Client: An arginine on a strand of this bacterial response regulator lies against the CDR3 of a nanobody. What surrounds it?

The target is: MDSPIALIVEDERDLADIFAMALRSAGFEVETVQSGNAALARLDEIAPDLVVLDLHLPGVGGATILRHIREDARLAATRVIVATADDRTAELLQDQADLVLIKPVSLNQLRDLSTRLGSTTSPNRDEGAGDNAPRAEA

The starting nanobody is: QVQLQESGGGLVQPGGSLRLSCAASGSVSLITRMGWYRQPPGKQREWVATISNKGFPTYADSVKGRFAISRDNAKNTVYLQMNDLKPEDTAVYYCNALTLVPQSWGQGTQVTVSS

A model of the two together, with the target as the first chain:
Amino acid sequence: MDSPIALIVEDERDLADIFAMALRSAGFEVETVQSGNAALARLDEIAPDLVVLDLHLPGVGGATILRHIREDARLAATRVIVATADDRTAELLQDQADLVLIKPVSLNQLRDLSTRLGSTTSPNRDEGAGDNAPRAEA
Amino acid sequence: QVQLQESGGGLVQPGGSLRLSCAASGSVSLITRMGWYRQPPGKQREWVATISNKGFPTYADSVKGRFAISRDNAKNTVYLQMNDLKPEDTAVYYCNALTLVPQSWGQGTQVTVSS
């Protein structure tokens, strides 16, 4: 137990594999679904720590899924990365997303994602902060 | 790494108000959302409110209309304005900051609502 869970909602296999590799390297257990309907069903069963969400999906669209996540108290701590082709939808949803990636995903975007997923390069001042946190999450 | 400093708890009579503050420092550019959880005596910690770095708030049903979360981006500080306080609001309130991977927690501030 205790590995964070990532759910990738993406029907394009190569991009889903790129996200899965990055997330596994950051210590996530990764699940992938390829449709909005499958994503909604899975979100009813688990509370992932992170969702990577393509807005253009077969069936239920990604904007509907993002709204569902943000309205559900069970998912209050779920972080959402939105991936979308460069359009107005990304701008309209950026307030609800934790990170927006514009397709096609560039090397600069992947580097930014890797930086945000990895350990900080800031000064080494790690003094057991996790030990004194209340036991709310694992 | 993100460090959180909470303040503003205390003792208040029913119907009163308090304002909690949580100042973030360290890797603040990695924060995507901040919020408040609370742990009532003898109960599990429960979510109260969250605000995105763009100011989009969400609330637990039990506090809607009475509590307001806000953010001062220049100070990397979030506030929880608590109005019309009730004895069931008595709890240790914890600040929380979310990045894509780790969460950071404050030490907690006690709020006691009692006659």

Consultant: That is the target's Arg79, with each chain numbered sequentially rather than by an antibody scheme. It hydrogen-bonds to the CDR3 backbone. The target also offers the nonpolar Phe28, Ile81 and Leu117, and the acidic Asp95 and Asp98. Every structure and outcome here comes from computational prediction, and none is confirmed by experiment.

Client: The first step pairs V28I in CDR1 with P57T in CDR2. What happens?

Consultant: Neither original residue has a steady contact with the target. The predicted effect is positive, and both mutations enter the running best. The new side chains make no steady contact either, but the binder's Phe56 now rests against the target's Arg70. Removing the neighboring proline may let CDR2 adjust, although neither mutation can be credited alone.

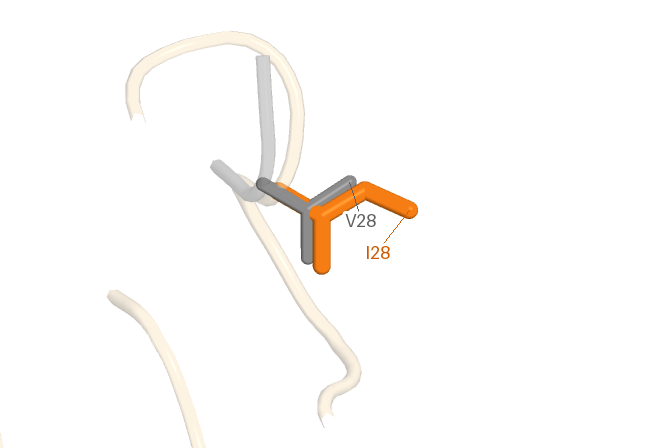
V28I is shown with no target residue near enough to draw; in close-ups, old side chains are gray, new ones orange and target residues blue. The close-ups each come from a single predicted structure, whose polar contacts are dashed; a bond that most other predictions lack is treated as absent in the text.

Client: What about V101L with Q103T, in CDR3?

Consultant: Val101 touches the target's Phe28 and Leu117 and bonds to Arg79 through its backbone, while Gln103 only grazes the target's Ala77 and Asp131. This variant is expected to be a stronger binder and is carried forward. Leu101 keeps the backbone bond and meets the target's Pro4 and Phe28. Thr103 and the backbone of the binder's Pro102 gain hydrogen bonds to Arg79, which may explain the pair's advantage.

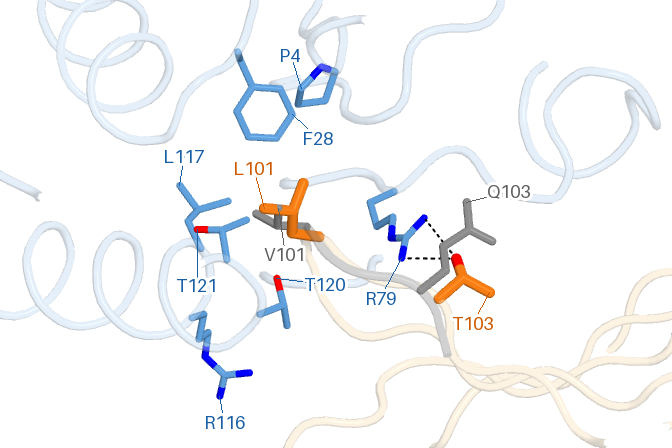
V101L and Q103T appear with target residues including Pro4, Phe28, Arg79 and Leu117.

Client: And F56R, in CDR2?

Consultant: Phe56 lies against the target's Arg70, Asp95 and Gln96. The predicted effect is strongly negative, so phenylalanine stays. The variant cannot be placed reliably on the target. Arginine might seem to suit Asp95, but it probably sacrifices the ring's packing while bringing positive charge near Arg70.

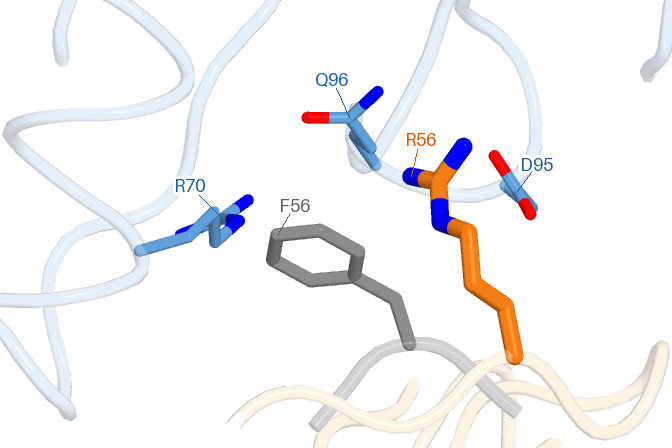
F56R is shown beside the target's Arg70, Asp95 and Gln96.

Client: How do K54S in CDR2 and L101I in CDR3 fare?

Consultant: Lys54 hydrogen-bonds to the target's Gln94 and touches Asp95; Leu101 contacts the target's Pro4, Phe28 and Arg79. A weaker binder is expected, and both mutations are dropped. The pose shifts, with Ser54 bonding to Asp95 and Ile101 touching the target's Phe28, Leu117 and Thr120. Position 101 loses its backbone bond to Arg79, and the binder's Phe56 leaves Arg70. Those losses may outweigh the new contacts.

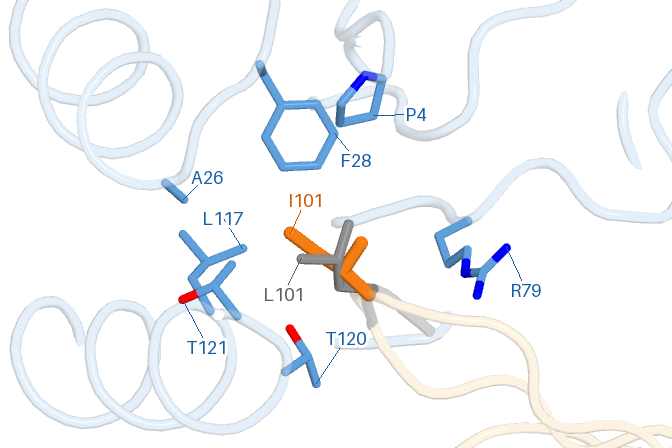
L101I is drawn among target residues including Phe28, Arg79, Leu117 and Thr120.

Client: Suppose R33F in CDR1 comes with T103E in CDR3.

Consultant: Arg33 forms a salt bridge with the target's Asp98, bonds to the backbone of Ala76 and Thr78, and touches Arg70 despite their like charges. Thr103 bonds to Arg79. The pair has a large negative predicted effect and is not kept. No dependable pose emerges. Phenylalanine cannot supply arginine's polar bonds, which is a plausible cause, though T103E may contribute.

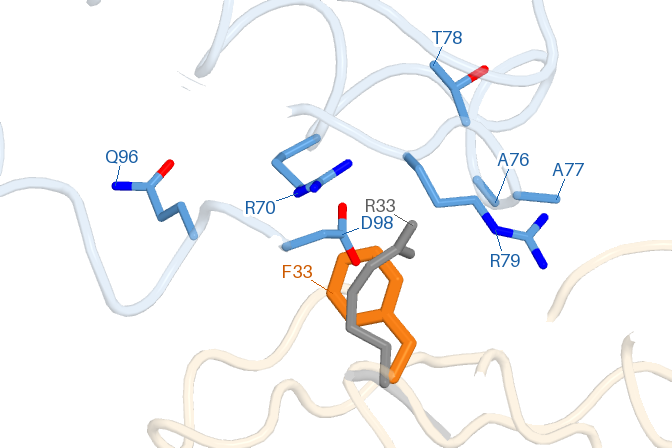
R33F is overlaid on the earlier pose near the target's Arg70, Ala76, Thr78 and Asp98.

Client: What comes of S52P in CDR2 with L98P in CDR3?

Consultant: Ser52 hydrogen-bonds to the backbone of the target's Asp95, and the binder's Leu98 rests on the target's Ala77 and Arg79. This design is expected to be a much weaker binder, leaving the running best unchanged. Its placement is uncertain. Proline lacks serine's hydroxyl and restricts the backbone, so either loop could be disturbed.

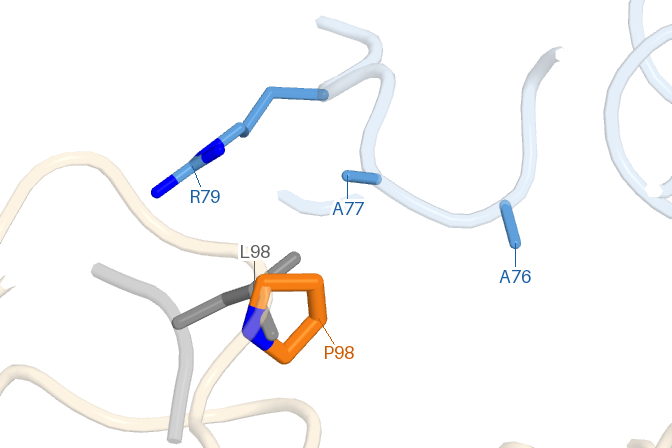
L98P is overlaid on the earlier pose beside the target's Ala76, Ala77 and Arg79.

Client: And S52T alone?

Consultant: This replaces the same serine that bonds to Asp95. Here too the predicted effect is strongly negative, and serine remains. Threonine retains a hydroxyl, so perhaps its extra methyl crowds the site or misdirects the bond, but there is no trustworthy pose to show it.

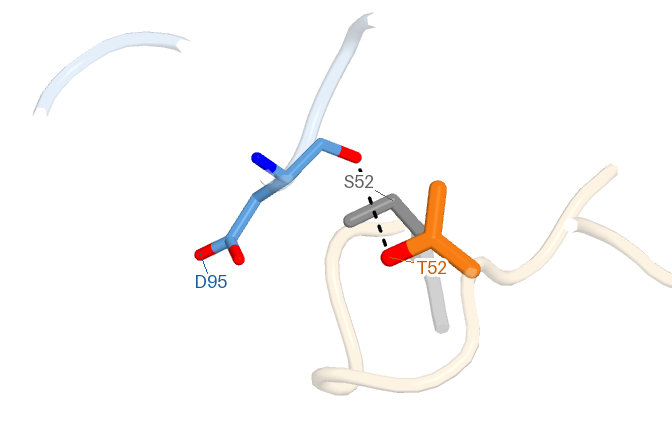
S52T is shown with the target's Asp95.

Client: What does P102D do in CDR3?

Consultant: Pro102 bonds to the target's Arg79 through its backbone. The variant is expected to be a stronger binder and becomes the running best. Asp102 keeps that bond, while the binder's Leu101 loses its own bond to Arg79 and its contact with Pro4. The contacts don't explain the gain. A freer backbone or negative charge near the arginine might help, though no salt bridge appears.

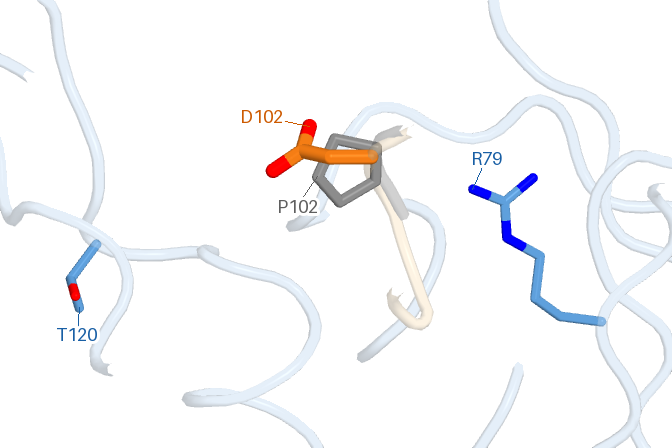
P102D appears beside the target's Arg79 and Thr120.

Client: What if T103Q restores the starting glutamine?

Consultant: Thr103 hydrogen-bonds to Arg79. The predicted effect is about neutral, so the running best keeps threonine. Gln103 only brushes the target's Ala77, and a backbone bond to Arg79 moves from the binder's Asp102 to Leu101. The threonine's bond therefore seems dispensable in this setting.

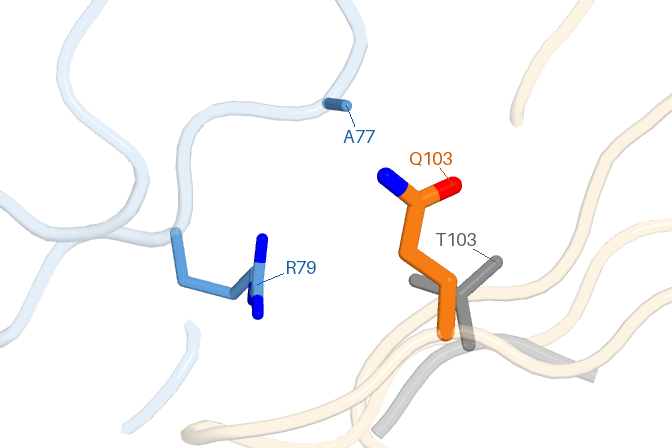
T103Q is drawn with the target's Ala77 and Arg79.

Client: How about T58W in CDR2 with L100M in CDR3?

Consultant: Thr58 touches the target's Arg70, and Leu100 nestles among its Arg79, Ile81, Arg116 and Leu117, with a backbone bond to Arg79. A far weaker binder is expected, and neither mutation is retained. The complex has no reliable arrangement. Tryptophan may be too bulky, or methionine may fit less snugly than leucine; this step cannot separate them.

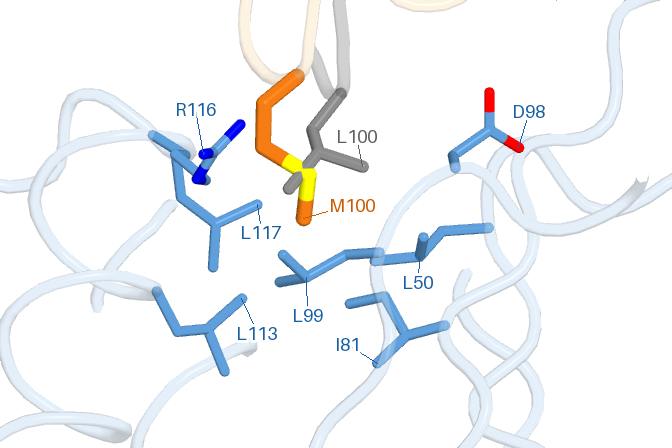
L100M is overlaid on the earlier pose among target residues including Ile81, Arg116 and Leu117.

Client: And L100D by itself?

Consultant: Leu100 has those same contacts with nonpolar side chains and arginines. The predicted effect is negative and large, so leucine stays. No convincing pose is found. Despite the nearby positive charges, aspartate probably pays heavily for shedding water against the target's Ile81 and Leu117.

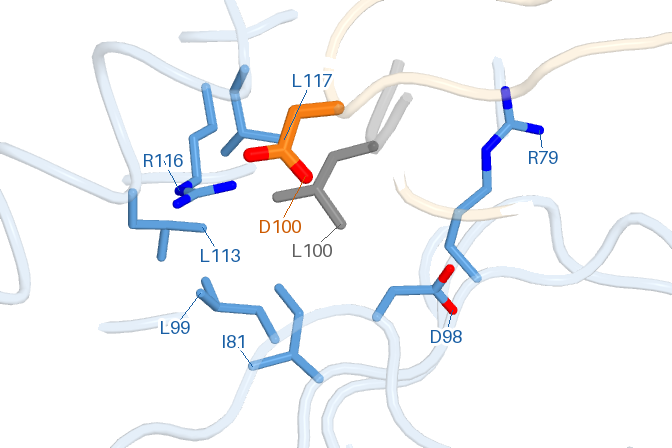
L100D is overlaid on the earlier pose near the target's Arg79, Ile81, Arg116 and Leu117.

Client: L101V brings back a starting residue in CDR3. With what result?

Consultant: At this point Leu101 touches only the target's Phe28. The valine version is expected to be a stronger binder and takes over as the running best. The pose shifts, and Val101 reaches both Phe28 and Leu117, plausibly a better fit. Leucine's earlier success comes paired with Q103T and before P102D, so either leucine contributes no benefit there or the preference depends on its neighbors.

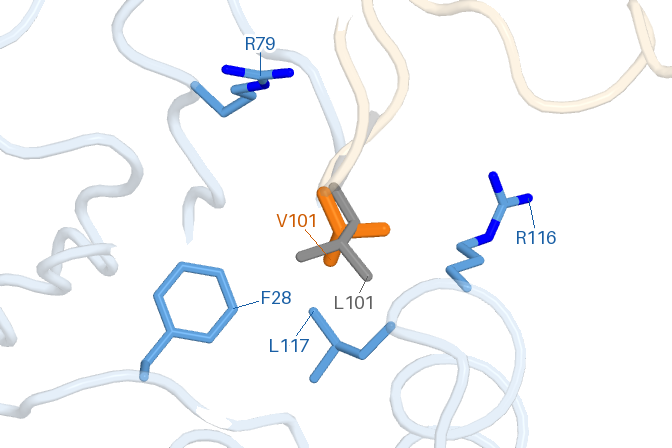
L101V is shown with the target's Phe28, Arg79, Arg116 and Leu117.

Client: What about F56N in CDR2?

Consultant: The ring still lies against the target's Arg70, Asp95 and Gln96. A strongly negative effect is predicted, and the mutation is discarded. The pose is unresolved. Since neutral asparagine fares badly just as arginine does, loss of the ring's broad packing surface is a likelier shared cause than charge.

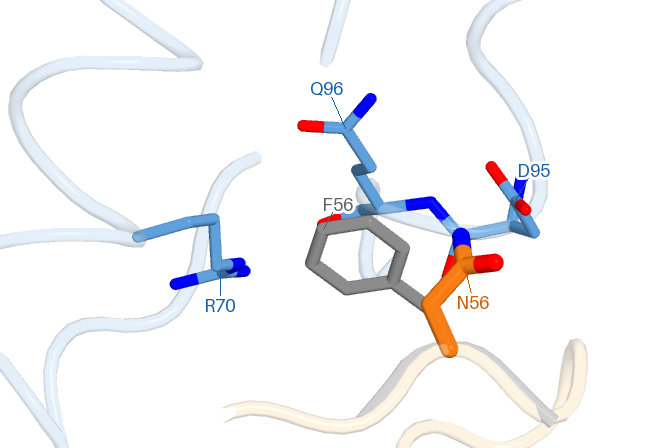
F56N is overlaid on the earlier pose beside the target's Arg70, Asp95 and Gln96.

Client: And D102E in CDR3?

Consultant: Asp102 contacts the target's Arg79 through a backbone hydrogen bond. Predicted binding is essentially unchanged, and aspartate is retained. Glu102 makes the same bond, which suggests that the length of the acidic side chain matters little.

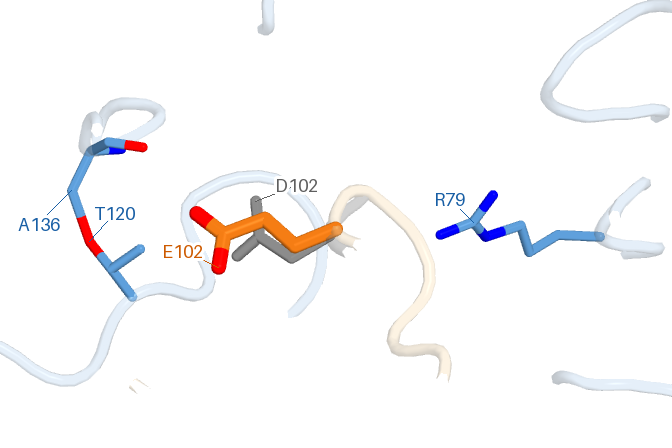
D102E appears with the target's Arg79, Thr120 and Ala136.

Client: How does L30Q in CDR1 fare?

Consultant: Leu30 makes only glancing contact with the target's Arg116. The variant is expected to be a weaker binder and is set aside. Gln30 is just as peripheral, but the pose shifts: the binder's Leu100 loses the target's Arg116 and Val101 loses Phe28, while framework Trp105 gains the target's Arg135. The cost may be indirect, arising from how CDR3 sits.

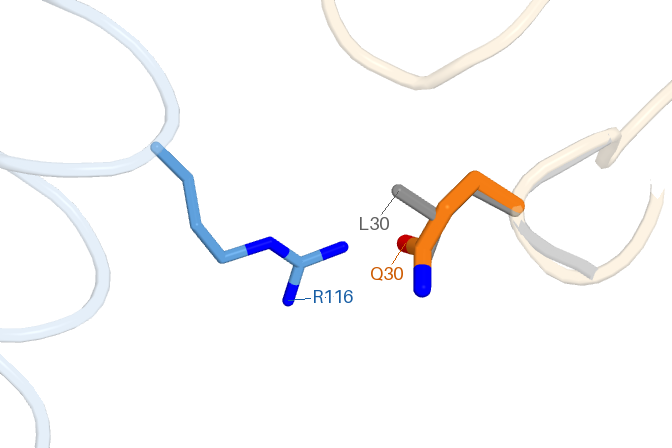
L30Q is shown near the target's Arg116, with the old binder laid onto the new pose.

Client: What happens with L98E in CDR3?

Consultant: The binder's Leu98 leans on the target's Ala77 and Arg79. The predicted effect is sharply negative, so the running best stands. Glutamate could in principle pair with Arg79, but no reliable pose supports that. The position probably needs nonpolar bulk against the alanine and the arginine's hydrocarbon stem.

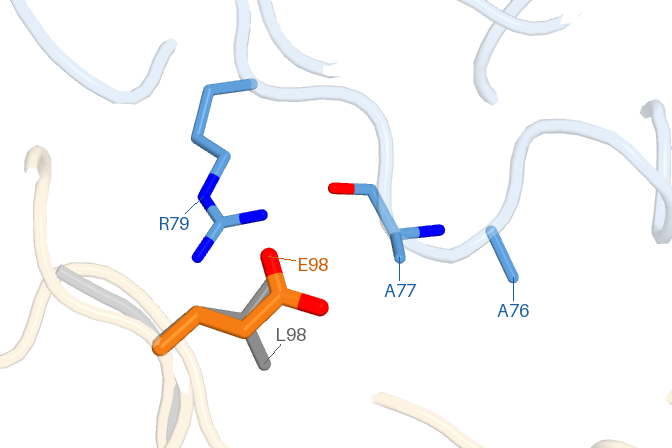
L98E is overlaid on the earlier pose with the target's Ala76, Ala77 and Arg79.

Client: And T32I in CDR1 together with T99P in CDR3?

Consultant: Thr32 touches and hydrogen-bonds to the target's Asp98, while the binder's Thr99 bonds to Arg79 through its backbone. This is expected to be a much weaker binder, and both threonines stay. Its position on the target is unclear. Isoleucine removes a hydroxyl and proline may distort the CDR3 backbone; either could be responsible.

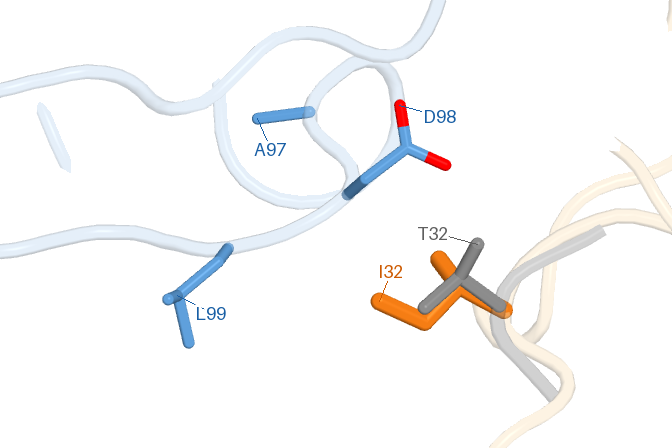
T32I is overlaid on the earlier pose beside the target's Ala97, Asp98 and Leu99.

Client: What about T58S in CDR2 with L100F in CDR3?

Consultant: Thr58 rests on the target's Arg70, and Leu100 on its Arg79, Ile81, Arg116 and Leu117. The predicted effect is strongly negative, so neither is adopted. In a shifted pose, Ser58 bonds to Arg70's backbone. Phe100 gives up Arg116 but adds the target's Leu50, Leu99 and Leu113. The binder's Val101 trades Phe28 for Arg116, and its Trp105 meets the target's Pro134. These added contacts don't explain the loss. The larger ring may displace CDR3, though T58S could share the blame.

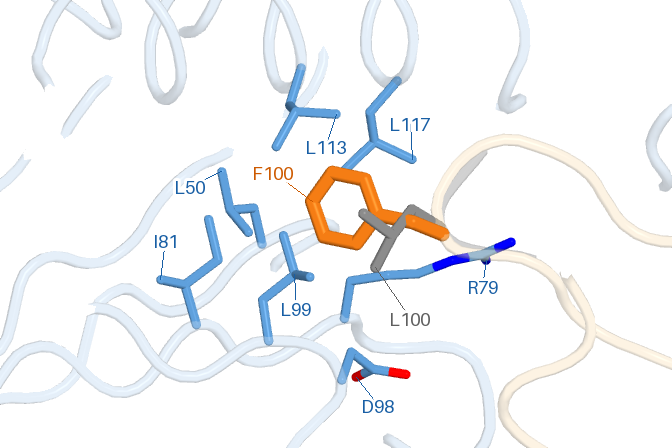
L100F is shown among target residues including Leu50, Ile81, Leu99 and Leu113, with the old binder laid onto the new pose.

Client: Which design comes out best overall?

Consultant: The one reached with L101V, which differs from the start by V28I, P57T, P102D and Q103T. It is expected to be a much stronger binder than the starting nanobody, and its interface is predicted with confidence.

Its sequence is: QVQLQESGGGLVQPGGSLRLSCAASGSISLITRMGWYRQPPGKQREWVATISNKGFTTYADSVKGRFAISRDNAKNTVYLQMNDLKPEDTAVYYCNALTLVDTSWGQGTQVTVSS

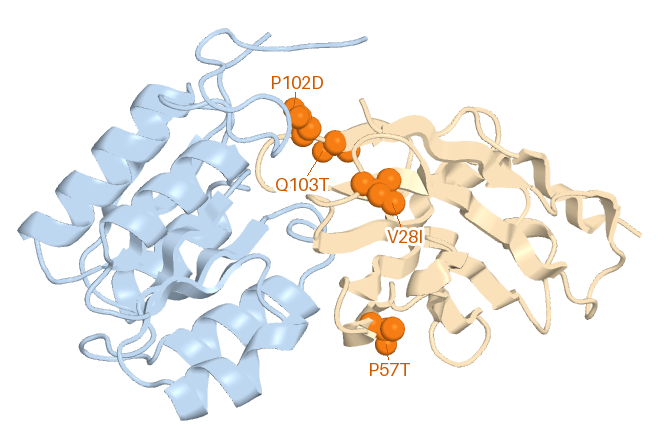
The final complex shows the target in pale blue and the binder in pale orange, with side chains that differ from the start as orange spheres.

Client: So what does this target want from a binder?

Consultant: The predictions favor a CDR3 that offers backbone hydrogen bonds to the target's Arg79, together with moderately sized nonpolar side chains: Leu98 against the target's Ala77, Leu100 against its Ile81 and Leu117, and Val101 against its Phe28 and Leu117. Binder position 102 accepts either acidic residue, and 103 accepts threonine or glutamine.

In the other loops, they favor an aromatic Phe56 and a small Ser52 beside the target's Asp95. The binder's Thr32 and Arg33 provide polar partners for the target's Asp98, although both are changed only in paired mutations. Even the peripheral Leu30 is preferred to glutamine.

They disfavor acids at binder positions 98 and 100, polar replacements at 56 and branching at 52. Paired mutations also counsel caution about new prolines in contacting loop positions and about methionine or phenylalanine at 100. Around this target's arginines, the predictions favor preserving existing packing over trading it for an opposite charge.